The target is the ribosomal silencing factor RsfS from Cyanophyceae.

Target sequence: MILNPNSPTPLQPPPTQPTAQPSSRELALTIAHTADDRKGGNILVLQVGDISYLTDFFIVVTGFSKTQVRAIAQAIVAATTEQFNRPPLRTEGMEDSSWVLLDYGDAIVHVLLPREREFYNLEAFWGHAEIIDFQAET

Starting minibinder: MLEEFIERLRRKAGGRPMLTVFLRFGPPEPFIPEDFEGIDPDELEELVEELIEDADEFIEEAEDDEEEVEKLEAIRRNLEEILARLRAR

The two are predicted to dock like this:
């Protein structure tokens, strides 16, 4: 056995870093759970792939202060980077933090103050989209 | 090509996140607001016309990449819908 250099040897544990790319749904659910862990309000996950060819999911999260909006957005970025090696392709609004947009391509995340959310009524754009119950997924 | 077009669209939208979403993903229901993040409807109409021309240029340049062409054409269709609503106001 020890004299068999060409046979499979007992393997070291595989590398700890996964190579998996998440499905768009898996990405969206991680975003929503992370926002929920940070006490984001009124978290809405919209599956829009059947009414938009440009993205698969919209996630809308209310933060109740600029500090919380920034903290939620930063937590989301950290989670998607650490779990999937997927930072957003672009980020907008982080400096002001009244409205932060995280653009992943196949998911678009909005983290915004209640005033901004009410004024723009983002949900109305996709009123026919399926709403994903992210808390039903463990 | 798609990412470069999106960056140009974002820059021309002038730091208006909601306008950027609107231009990429389609017009709101209902009617377009008169003061959409500080852009008036006449300025928005000119911006949309410019972006349609830009989209056509990017589509031509991406012609061998069917996936990129399809996504660029989807944005172009959204821009045309916006333009139609602006002209009908």
């Amino acid at each position: 056995m020890i004299l068999n250099p060409n046979s499979p040897t007992p393997l070291q544990p595989p590398p700890t870093q996964p190579t998996a790319q998440p499905s768009s749904r898996e990405l969206a659910l991680t975003i929503a759970h992370t926002a929920d862990d940070r006490k984001g309000g009124n978290i809405l996950v919209l599956q829009v792939g059947d009414i938009s060819y440009l993205t698969d999911f919209f996630i809308v999260v209310t933060g109740f202060s600029k500090t919380q909006v920034r903290a939620i957005a930063q937590a989301i970025v950290a989670a998607t980077t650490e779990q999937f090696n997927r930072p957003p392709l672009r980020t907008e609004g982080m400096e002001d933090s009244s409205w932060v947009l995280l653009d992943y391509g196949d998911a678009i995340v909005h983290v915004l103050l209640p005033r901004e959310r009410e004024f723009y009524n983002l949900e109305a754009f996709w009123g026919h989209a399926e709403i994903i119950d992210f808390q039903a997924e463990t | 090509m798609l990412e470069e077009f999106i960056e140009r669209l974002r820059r021309k939208a002038g730091g208006r996140p909601m306008l950027t979403v609107f231009l990429r993903f389609g017009p709101p229901e209902p009617f377009i607001p008169e003061d959409f993040e500080g852009i008036d409807p006449d300025e928005l109409e000119e911006l949309v016309e410019e972006l349609i021309e830009d989209a056509d240029e990017f589509i031509e340049e991406a012609e061998d990449d069917e996936e990129e062409v399809e996504k660029l054409e989807a944005i172009r269709r959204n821009l045309e819908e916006i333009l139609a609503r602006l002209r009908a106001r």

Every structure and binding outcome here is a computed prediction, not a measurement.

## Positions 21 and 75

The binder's Val21, in helix 2, rests on target Trp126, and its Ile75, in helix 4, on target Leu54. How would Val21→Ser with Ile75→Val change engagement with the target?

Predicted engagement is about unchanged, so the starting design remains the incumbent, the best so far. Ser21 only grazes target Phe58 and His110, while Val75 still meets Leu54, suggesting some tolerance for smaller side chains here.

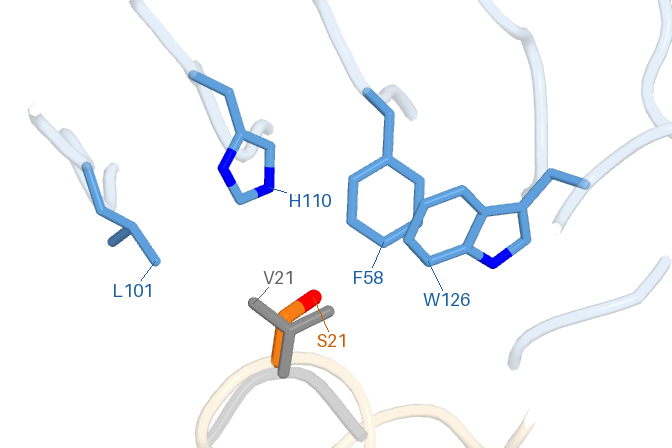
Val21→Ser near target Phe58, His110 and Trp126, with the old side chain gray, the new one orange and target residues blue. In every panel, a dashed line is a polar contact in that particular model; some don't hold up in repeat predictions, and the text doesn't count them.

## Positions 28 and 75

The binder's loop residue Pro28 lies against target Phe125, and Ile75 against target Leu54. What is your call on Pro28→Ala with Ile75→Val: keep, cut or indifferent?

Cut; predicted binding worsens, and the variant has no reliable placement on the target. Alanine may loosen the loop and cover less of Phe125, although neither substitution is tested alone.

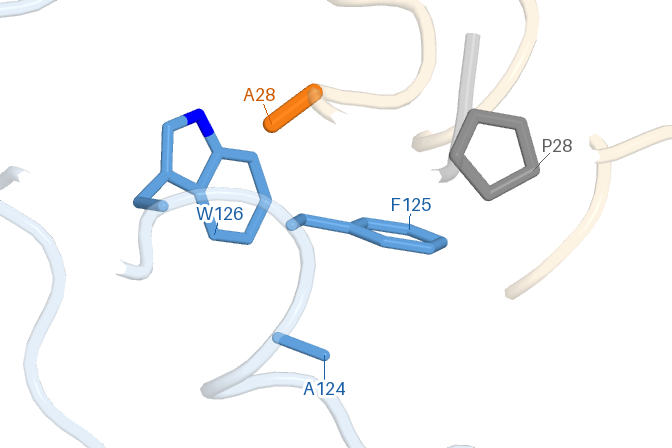
Pro28→Ala, overlaid on the incumbent's pose, near target Ala124, Phe125 and Trp126.

## Positions 21 and 25

In binder helix 2, Val21 touches target Trp126, and Phe25 nestles among target Leu54, Thr55, Phe58 and Ile108. Is it true or false that the Val21→Ile, Phe25→Arg variant binds about as well as the incumbent?

False; it is predicted to bind worse, with no dependable pose. Putting a charge in a largely hydrophobic patch is plausibly costly, but Ile21 could also contribute.

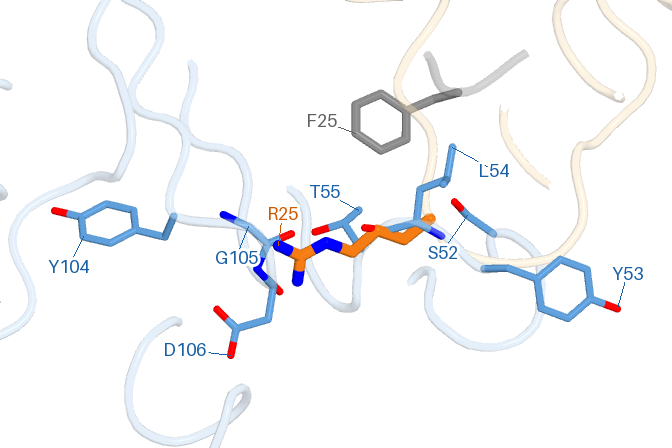
Phe25→Arg, overlaid on the incumbent's pose, near target Tyr53, Leu54, Thr55 and Asp106.

## Glycine at 25

Binder Phe25 covers target Leu54, Thr55, Phe58 and Ile108. Is Phe25→Gly predicted to improve on the incumbent?

No, it is a step backward, and the modelled docking becomes uncertain. Glycine leaves no side chain to fill the patch and tends to destabilize helices, either of which could matter.

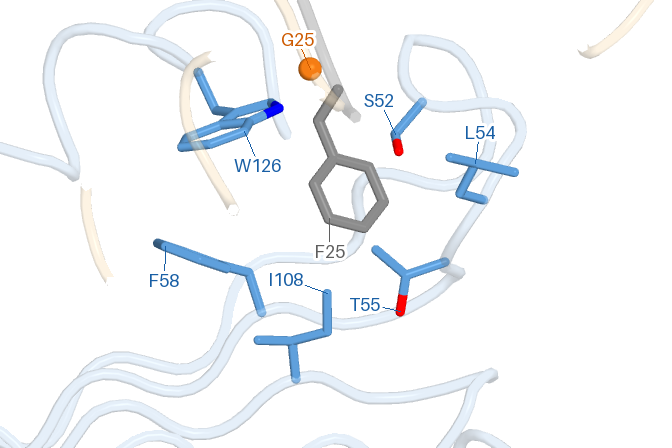
Phe25→Gly beside target Leu54, Thr55, Phe58 and Ile108.

## Positions 25 and 28

Binder Phe25 sits in the target's Leu54 patch, and Pro28 on target Phe125. How would Phe25→Val with Pro28→Ile change engagement?

The pair weakens predicted engagement, leaving no trustworthy arrangement. Both newcomers are hydrophobic, so shape may matter: valine has less reach than phenylalanine, and isoleucine lacks proline's backbone constraint. Their effects cannot be separated.

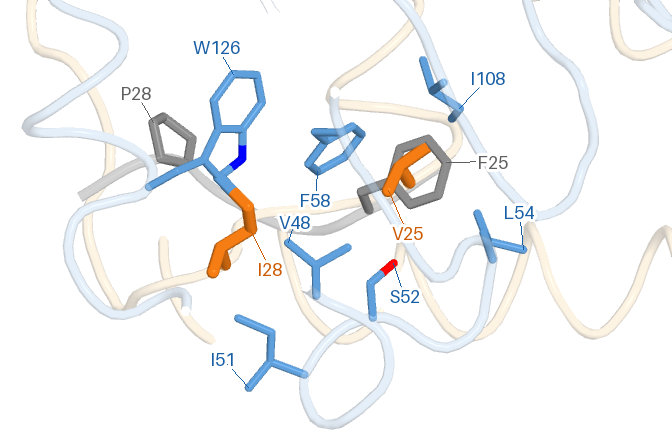
Phe25→Val and Pro28→Ile, with target Leu54, Phe58, Ile108 and Trp126.

## Positions 18 and 24

In binder helix 2, Met18 contacts target Trp99, Tyr120 and Leu122. Arg24 forms a salt bridge with target Asp103, close to the like-charged target Arg90. Would you keep, cut or be indifferent to Met18→Pro with Arg24→Leu?

Cut; computed binding worsens, and the binder's position is unresolved. Proline may distort the helix, and leucine cannot form the salt bridge; either could be responsible.

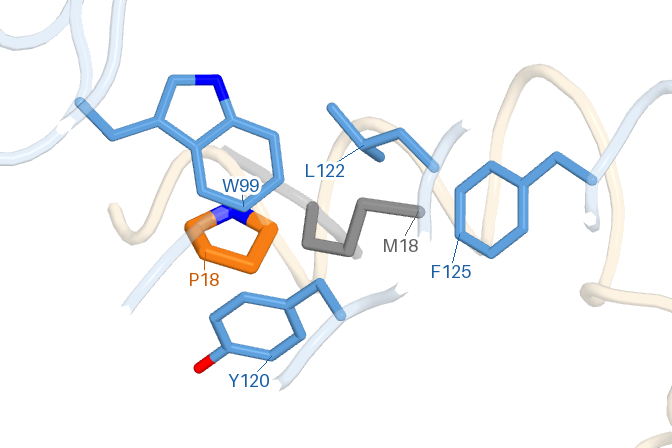
Met18→Pro near target Trp99, Tyr120, Leu122 and Phe125.

## Leucine at 29

The binder's loop residue Glu29 just brushes target Ala124. True or false: the Glu29→Leu variant and the incumbent bind about equally?

False; the variant is predicted to bind worse and cannot be placed with confidence. So faint an original contact does not explain the loss.

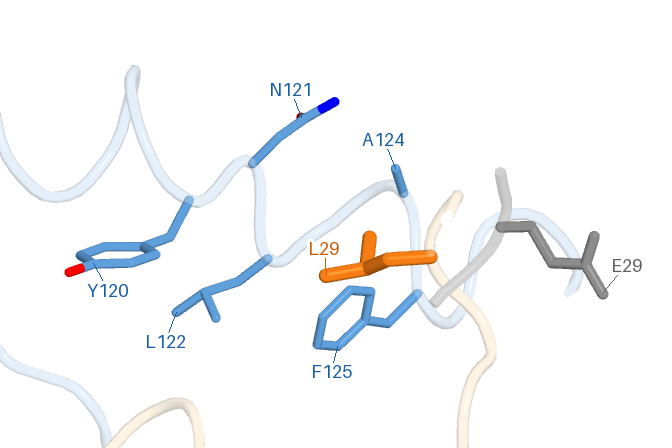
Glu29→Leu, overlaid on the incumbent's pose, near target Asn121, Ala124 and Phe125.

## Arginine at 78

Asn78, in binder helix 4, makes only glancing contact with target Leu54. Would Asn78→Arg be an improvement?

No, the prediction is a step backward, without a well-defined complex. A long, charged side chain may sit poorly beside the hydrophobic Leu54, though the contacts offer little evidence.

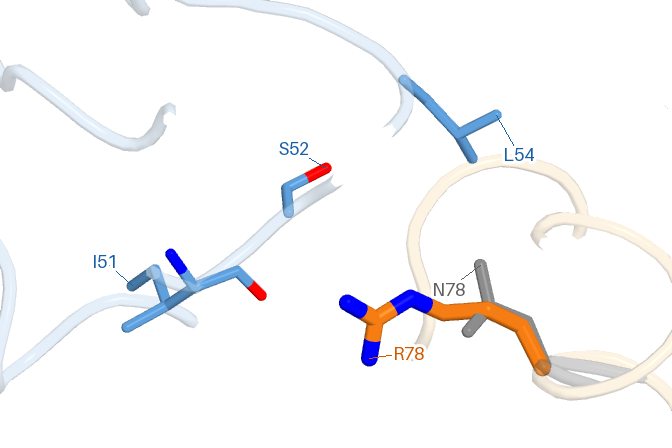
Asn78→Arg, overlaid on the incumbent's pose, near target Ile51, Ser52 and Leu54.

## Tyrosine at 25

The ring of binder Phe25 presses against target Leu54, Thr55, Phe58 and Ile108. What would Phe25→Tyr do to engagement?

It weakens predicted engagement, and no convincing pose emerges. Tyrosine adds only a hydroxyl, so the patch may lack room or a hydrogen-bond partner for that group.

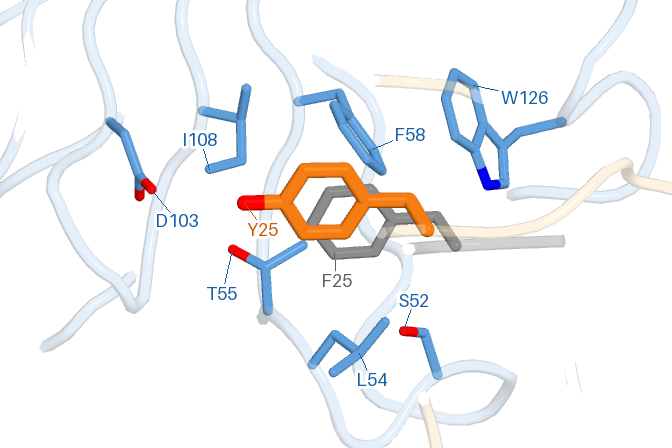
Phe25→Tyr among target Leu54, Thr55, Phe58, Asp103 and Ile108.

## Leucine at 24

Binder Arg24 pairs with target Asp103 while lying near target Arg90. What is your call on Arg24→Leu alone: keep, cut or indifferent?

Cut; predicted binding worsens, with the docking left in doubt. The salt bridge seems worth more than any relief from repulsion by Arg90. The earlier pairing with Pro18 therefore says little about proline itself.

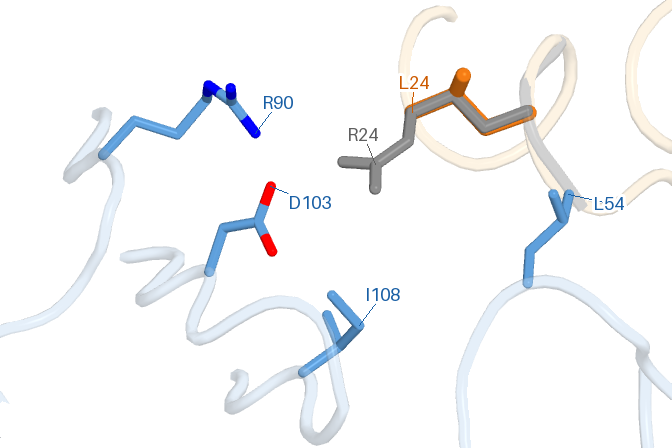
Arg24→Leu, overlaid on the incumbent's pose, near target Arg90, Asp103 and Ile108.

## Methionine at 25

Binder Phe25 occupies the patch around target Leu54 and Phe58. Is it true that the Phe25→Met variant binds about as well as the incumbent?

False; it is expected to bind worse and has no settled placement. Methionine is hydrophobic but flexible. Together with the glycine and tyrosine results, this suggests a preference for a flat, rigid, wholly nonpolar ring.

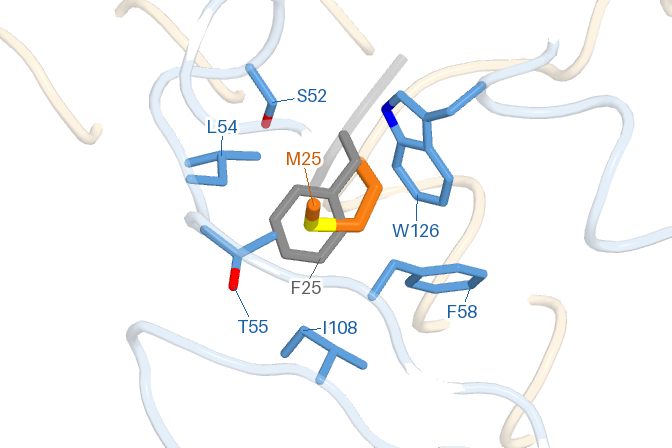
Phe25→Met among target Leu54, Thr55, Phe58 and Ile108.

## Serine at 37

The binder's loop residue Glu37 leans on target Tyr120. Is Glu37→Ser predicted to improve on the incumbent?

Yes, by a large margin, and this variant becomes the incumbent. Ser37 has no lasting target contact. Elsewhere, binder Arg10 gains packing on target Arg90, and binder Pro17 on target Glu92 and Leu101, while binder Met18 loses target Leu122. The benefit may come from this reseating of helices 1 and 2.

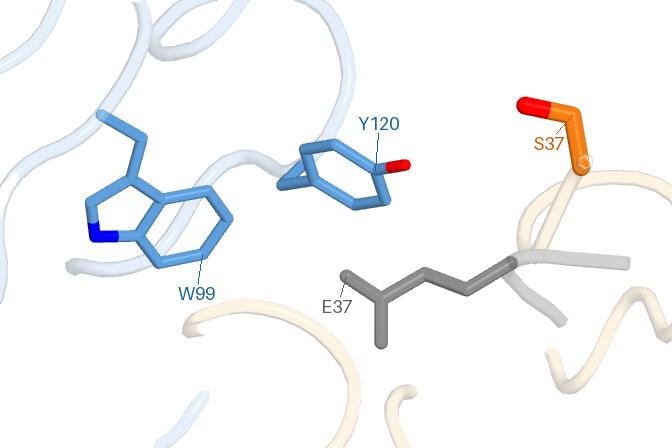
Glu37→Ser with target Trp99 and Tyr120.

## Tryptophan at 6

Ile6, in binder helix 1, lies against target Arg90. How would Ile6→Trp change engagement?

It greatly weakens predicted engagement, and the pose becomes unreliable. Tryptophan can stack on arginine, but here its bulk may crowd Arg90 or disturb the binder's own packing.

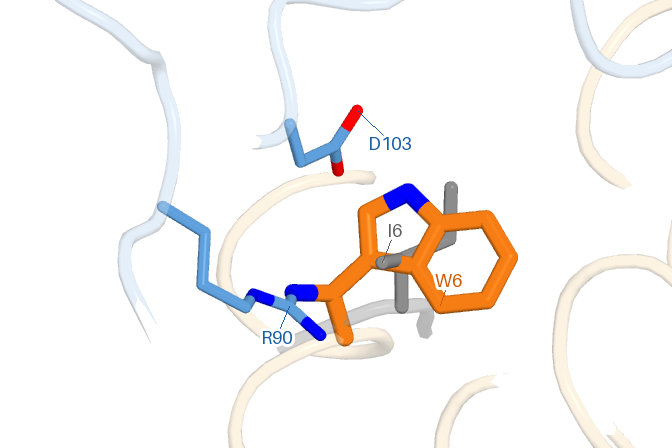
Ile6→Trp near target Arg90 and Asp103.

## Positions 3 and 6

In binder helix 1, Glu3 forms a salt bridge with target Arg90, and Ile6 rests on the same arginine. Should Glu3→Arg with Ile6→Met be kept, cut or treated with indifference?

Cut; predicted binding is far worse, with no credible docking. Reversing the charge could turn attraction to Arg90 into repulsion, and methionine may fit less well than isoleucine. Neither effect is isolated.

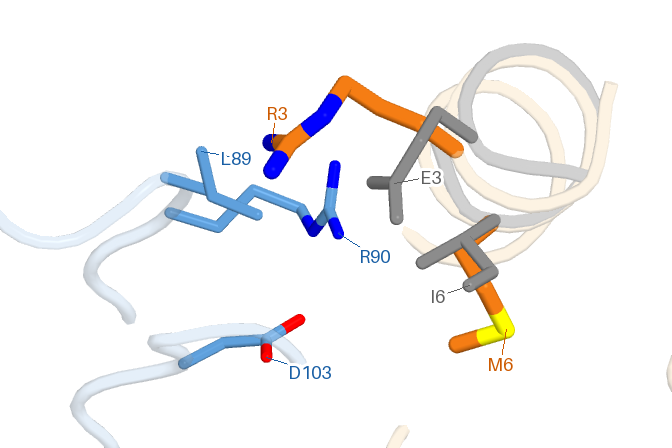
Glu3→Arg and Ile6→Met, overlaid on the incumbent's pose, near target Leu89, Arg90 and Asp103.

## Positions 18 and 21

Binder Met18 now contacts target Trp99 and Tyr120, while Val21 only skims target Trp99, Leu101, His110, Leu122 and Trp126. True or false: the Met18→Glu, Val21→Thr variant binds about as well as the incumbent?

False; it is predicted to bind better and becomes the incumbent, carrying Ser37 forward. Glu18 keeps both aromatic partners, and Thr21 settles against His110. Glutamate's methylene groups may preserve the packing, while threonine offers valine's shape with a polar group suited to histidine. The gain belongs to the pair.

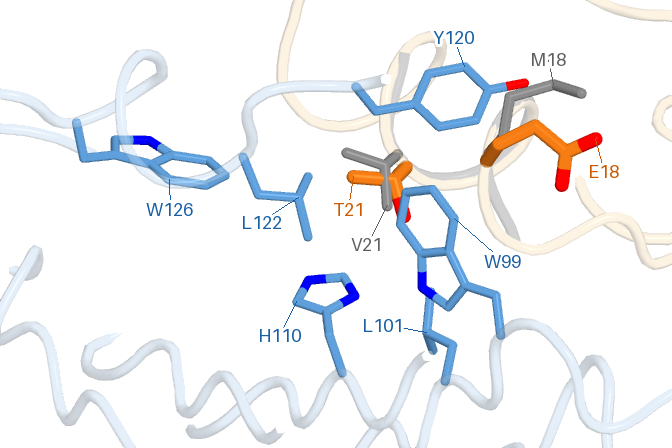
Met18→Glu and Val21→Thr among target Trp99, Leu101, His110 and Tyr120.

## Isoleucine at 31

The binder's loop residue Phe31 has no persistent contact with the target. Would Phe31→Ile be an improvement?

No, the predictions are roughly equal, and the incumbent stays. Ile31 also makes no lasting contact. Binder Glu7 gains a salt bridge to target Arg90, but binder Phe22 loses target Tyr120 and Phe125, and binder Asp35 loses its backbone hydrogen bond to Tyr120. These shifts may offset one another.

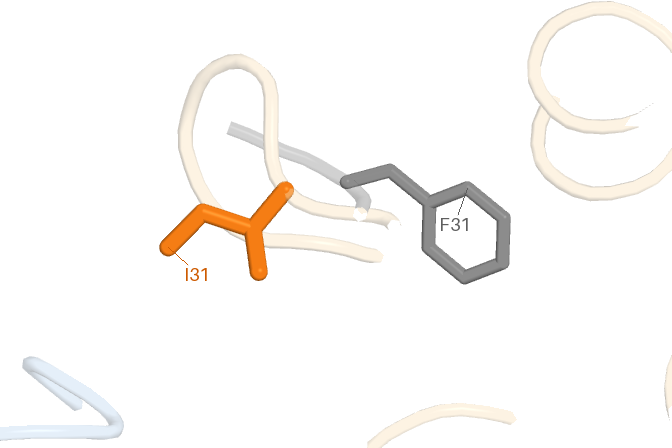
Phe31→Ile, with no target residue close enough to be drawn.

## Serine at 21

Binder Thr21 sits against target His110. How would Thr21→Ser change engagement?

It leaves predicted engagement about the same, so Thr21 stays. Ser21 lightly touches target Trp99, His110 and Leu122. Binder Glu7 gains the Arg90 salt bridge, while binder Phe22 loses target Tyr120 and Phe125. As in the first variant, a small polar residue seems acceptable here.

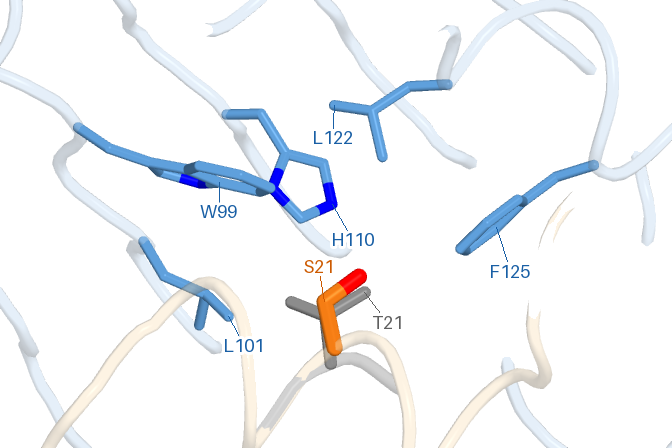
Thr21→Ser near target Trp99, His110, Leu122 and Phe125.

## Positions 34 and 37

Neither Glu34 nor Ser37, both in a binder loop, holds a steady contact with the target. What is your call on Glu34→Pro with Ser37→Glu: keep, cut or indifferent?

Keep; predicted binding improves, making this the incumbent. Neither new residue engages the target consistently, and binder Asp35 loses its backbone hydrogen bond to target Tyr120, so contacts do not explain the gain. Proline may stiffen the loop, but it is not tested alone. Glutamate's return at 37 suggests that the earlier benefit of serine depended on the surrounding sequence.

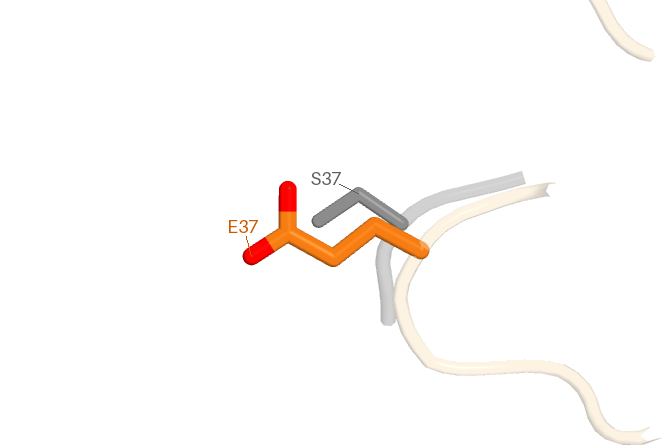
Ser37→Glu, with no target residue near enough to appear.

## Positions 22 and 24

In binder helix 2, Phe22 touches target Phe125, and Arg24 bridges to target Asp103 near Arg90. Is it true or false that the Phe22→Ile, Arg24→Lys variant binds about as well as the incumbent?

False; it is predicted to bind worse, and the incumbent stays. Ile22 and Lys24 retain the same partners, while binder Phe25 gains target Thr55 and binder Glu70 gains target Tyr53. The contacts do not account for the decline, though an aromatic ring or arginine's broader charged group may make the same interaction more effectively.

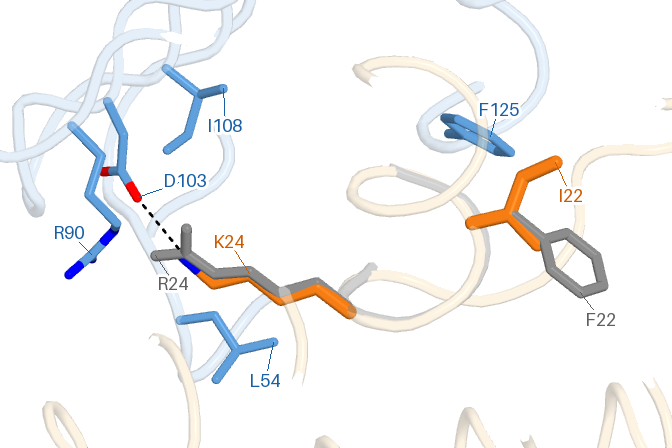
Phe22→Ile and Arg24→Lys with target Arg90, Asp103 and Phe125.

## What the predictions favor

The best design carries Met18→Glu, Val21→Thr and Glu34→Pro, with position 37 back at its original glutamate. It is predicted to bind far better than the start, with a confidently modelled interface.

Final sequence: MLEEFIERLRRKAGGRPELTTFLRFGPPEPFIPPDFEGIDPDELEELVEELIEDADEFIEEAEDDEEEVEKLEAIRRNLEEILARLRAR

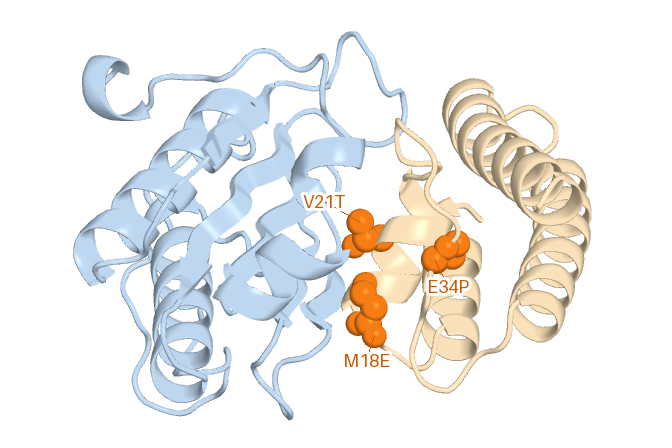
The final complex, with the target pale blue, the binder pale orange and side chains that differ from the start shown as orange spheres.

Binder helix 2 carries much of the interface. The predictions favor phenylalanine at 25 against target Leu54, Phe58 and Ile108, and arginine at 24 opposite target Asp103. Binder Pro17 covers target Glu92, Gly93, Trp99 and Leu101, and Thr20 hydrogen-bonds to Glu92. Glutamate at 18 against target Trp99 and Tyr120 works together with a small polar residue at 21 near target His110.

In helix 1, the favored design offers target Arg90 salt bridges from Glu3 and Glu7, and packing from Ile6 and Arg10. Binder Phe22 and Pro28 present rings to target Phe125, the Glu29 backbone hydrogen-bonds to target Ala124, and binder Phe36 meets target Tyr120. From helix 4, the nonpolar Ala74 and Ile75 cover target Tyr53 and Leu54.

The predictions argue against replacing binder Phe25, even with tyrosine or methionine, and against leucine at 24 or 29, tryptophan at 6 and arginine at 78. Arginine at 3 and replacements for Phe22 or Pro28 are also suspect, though tested only in pairs. The loop around 34 and 37 is worth varying, since predicted binding improves there even when the new residues make no steady contact with the target.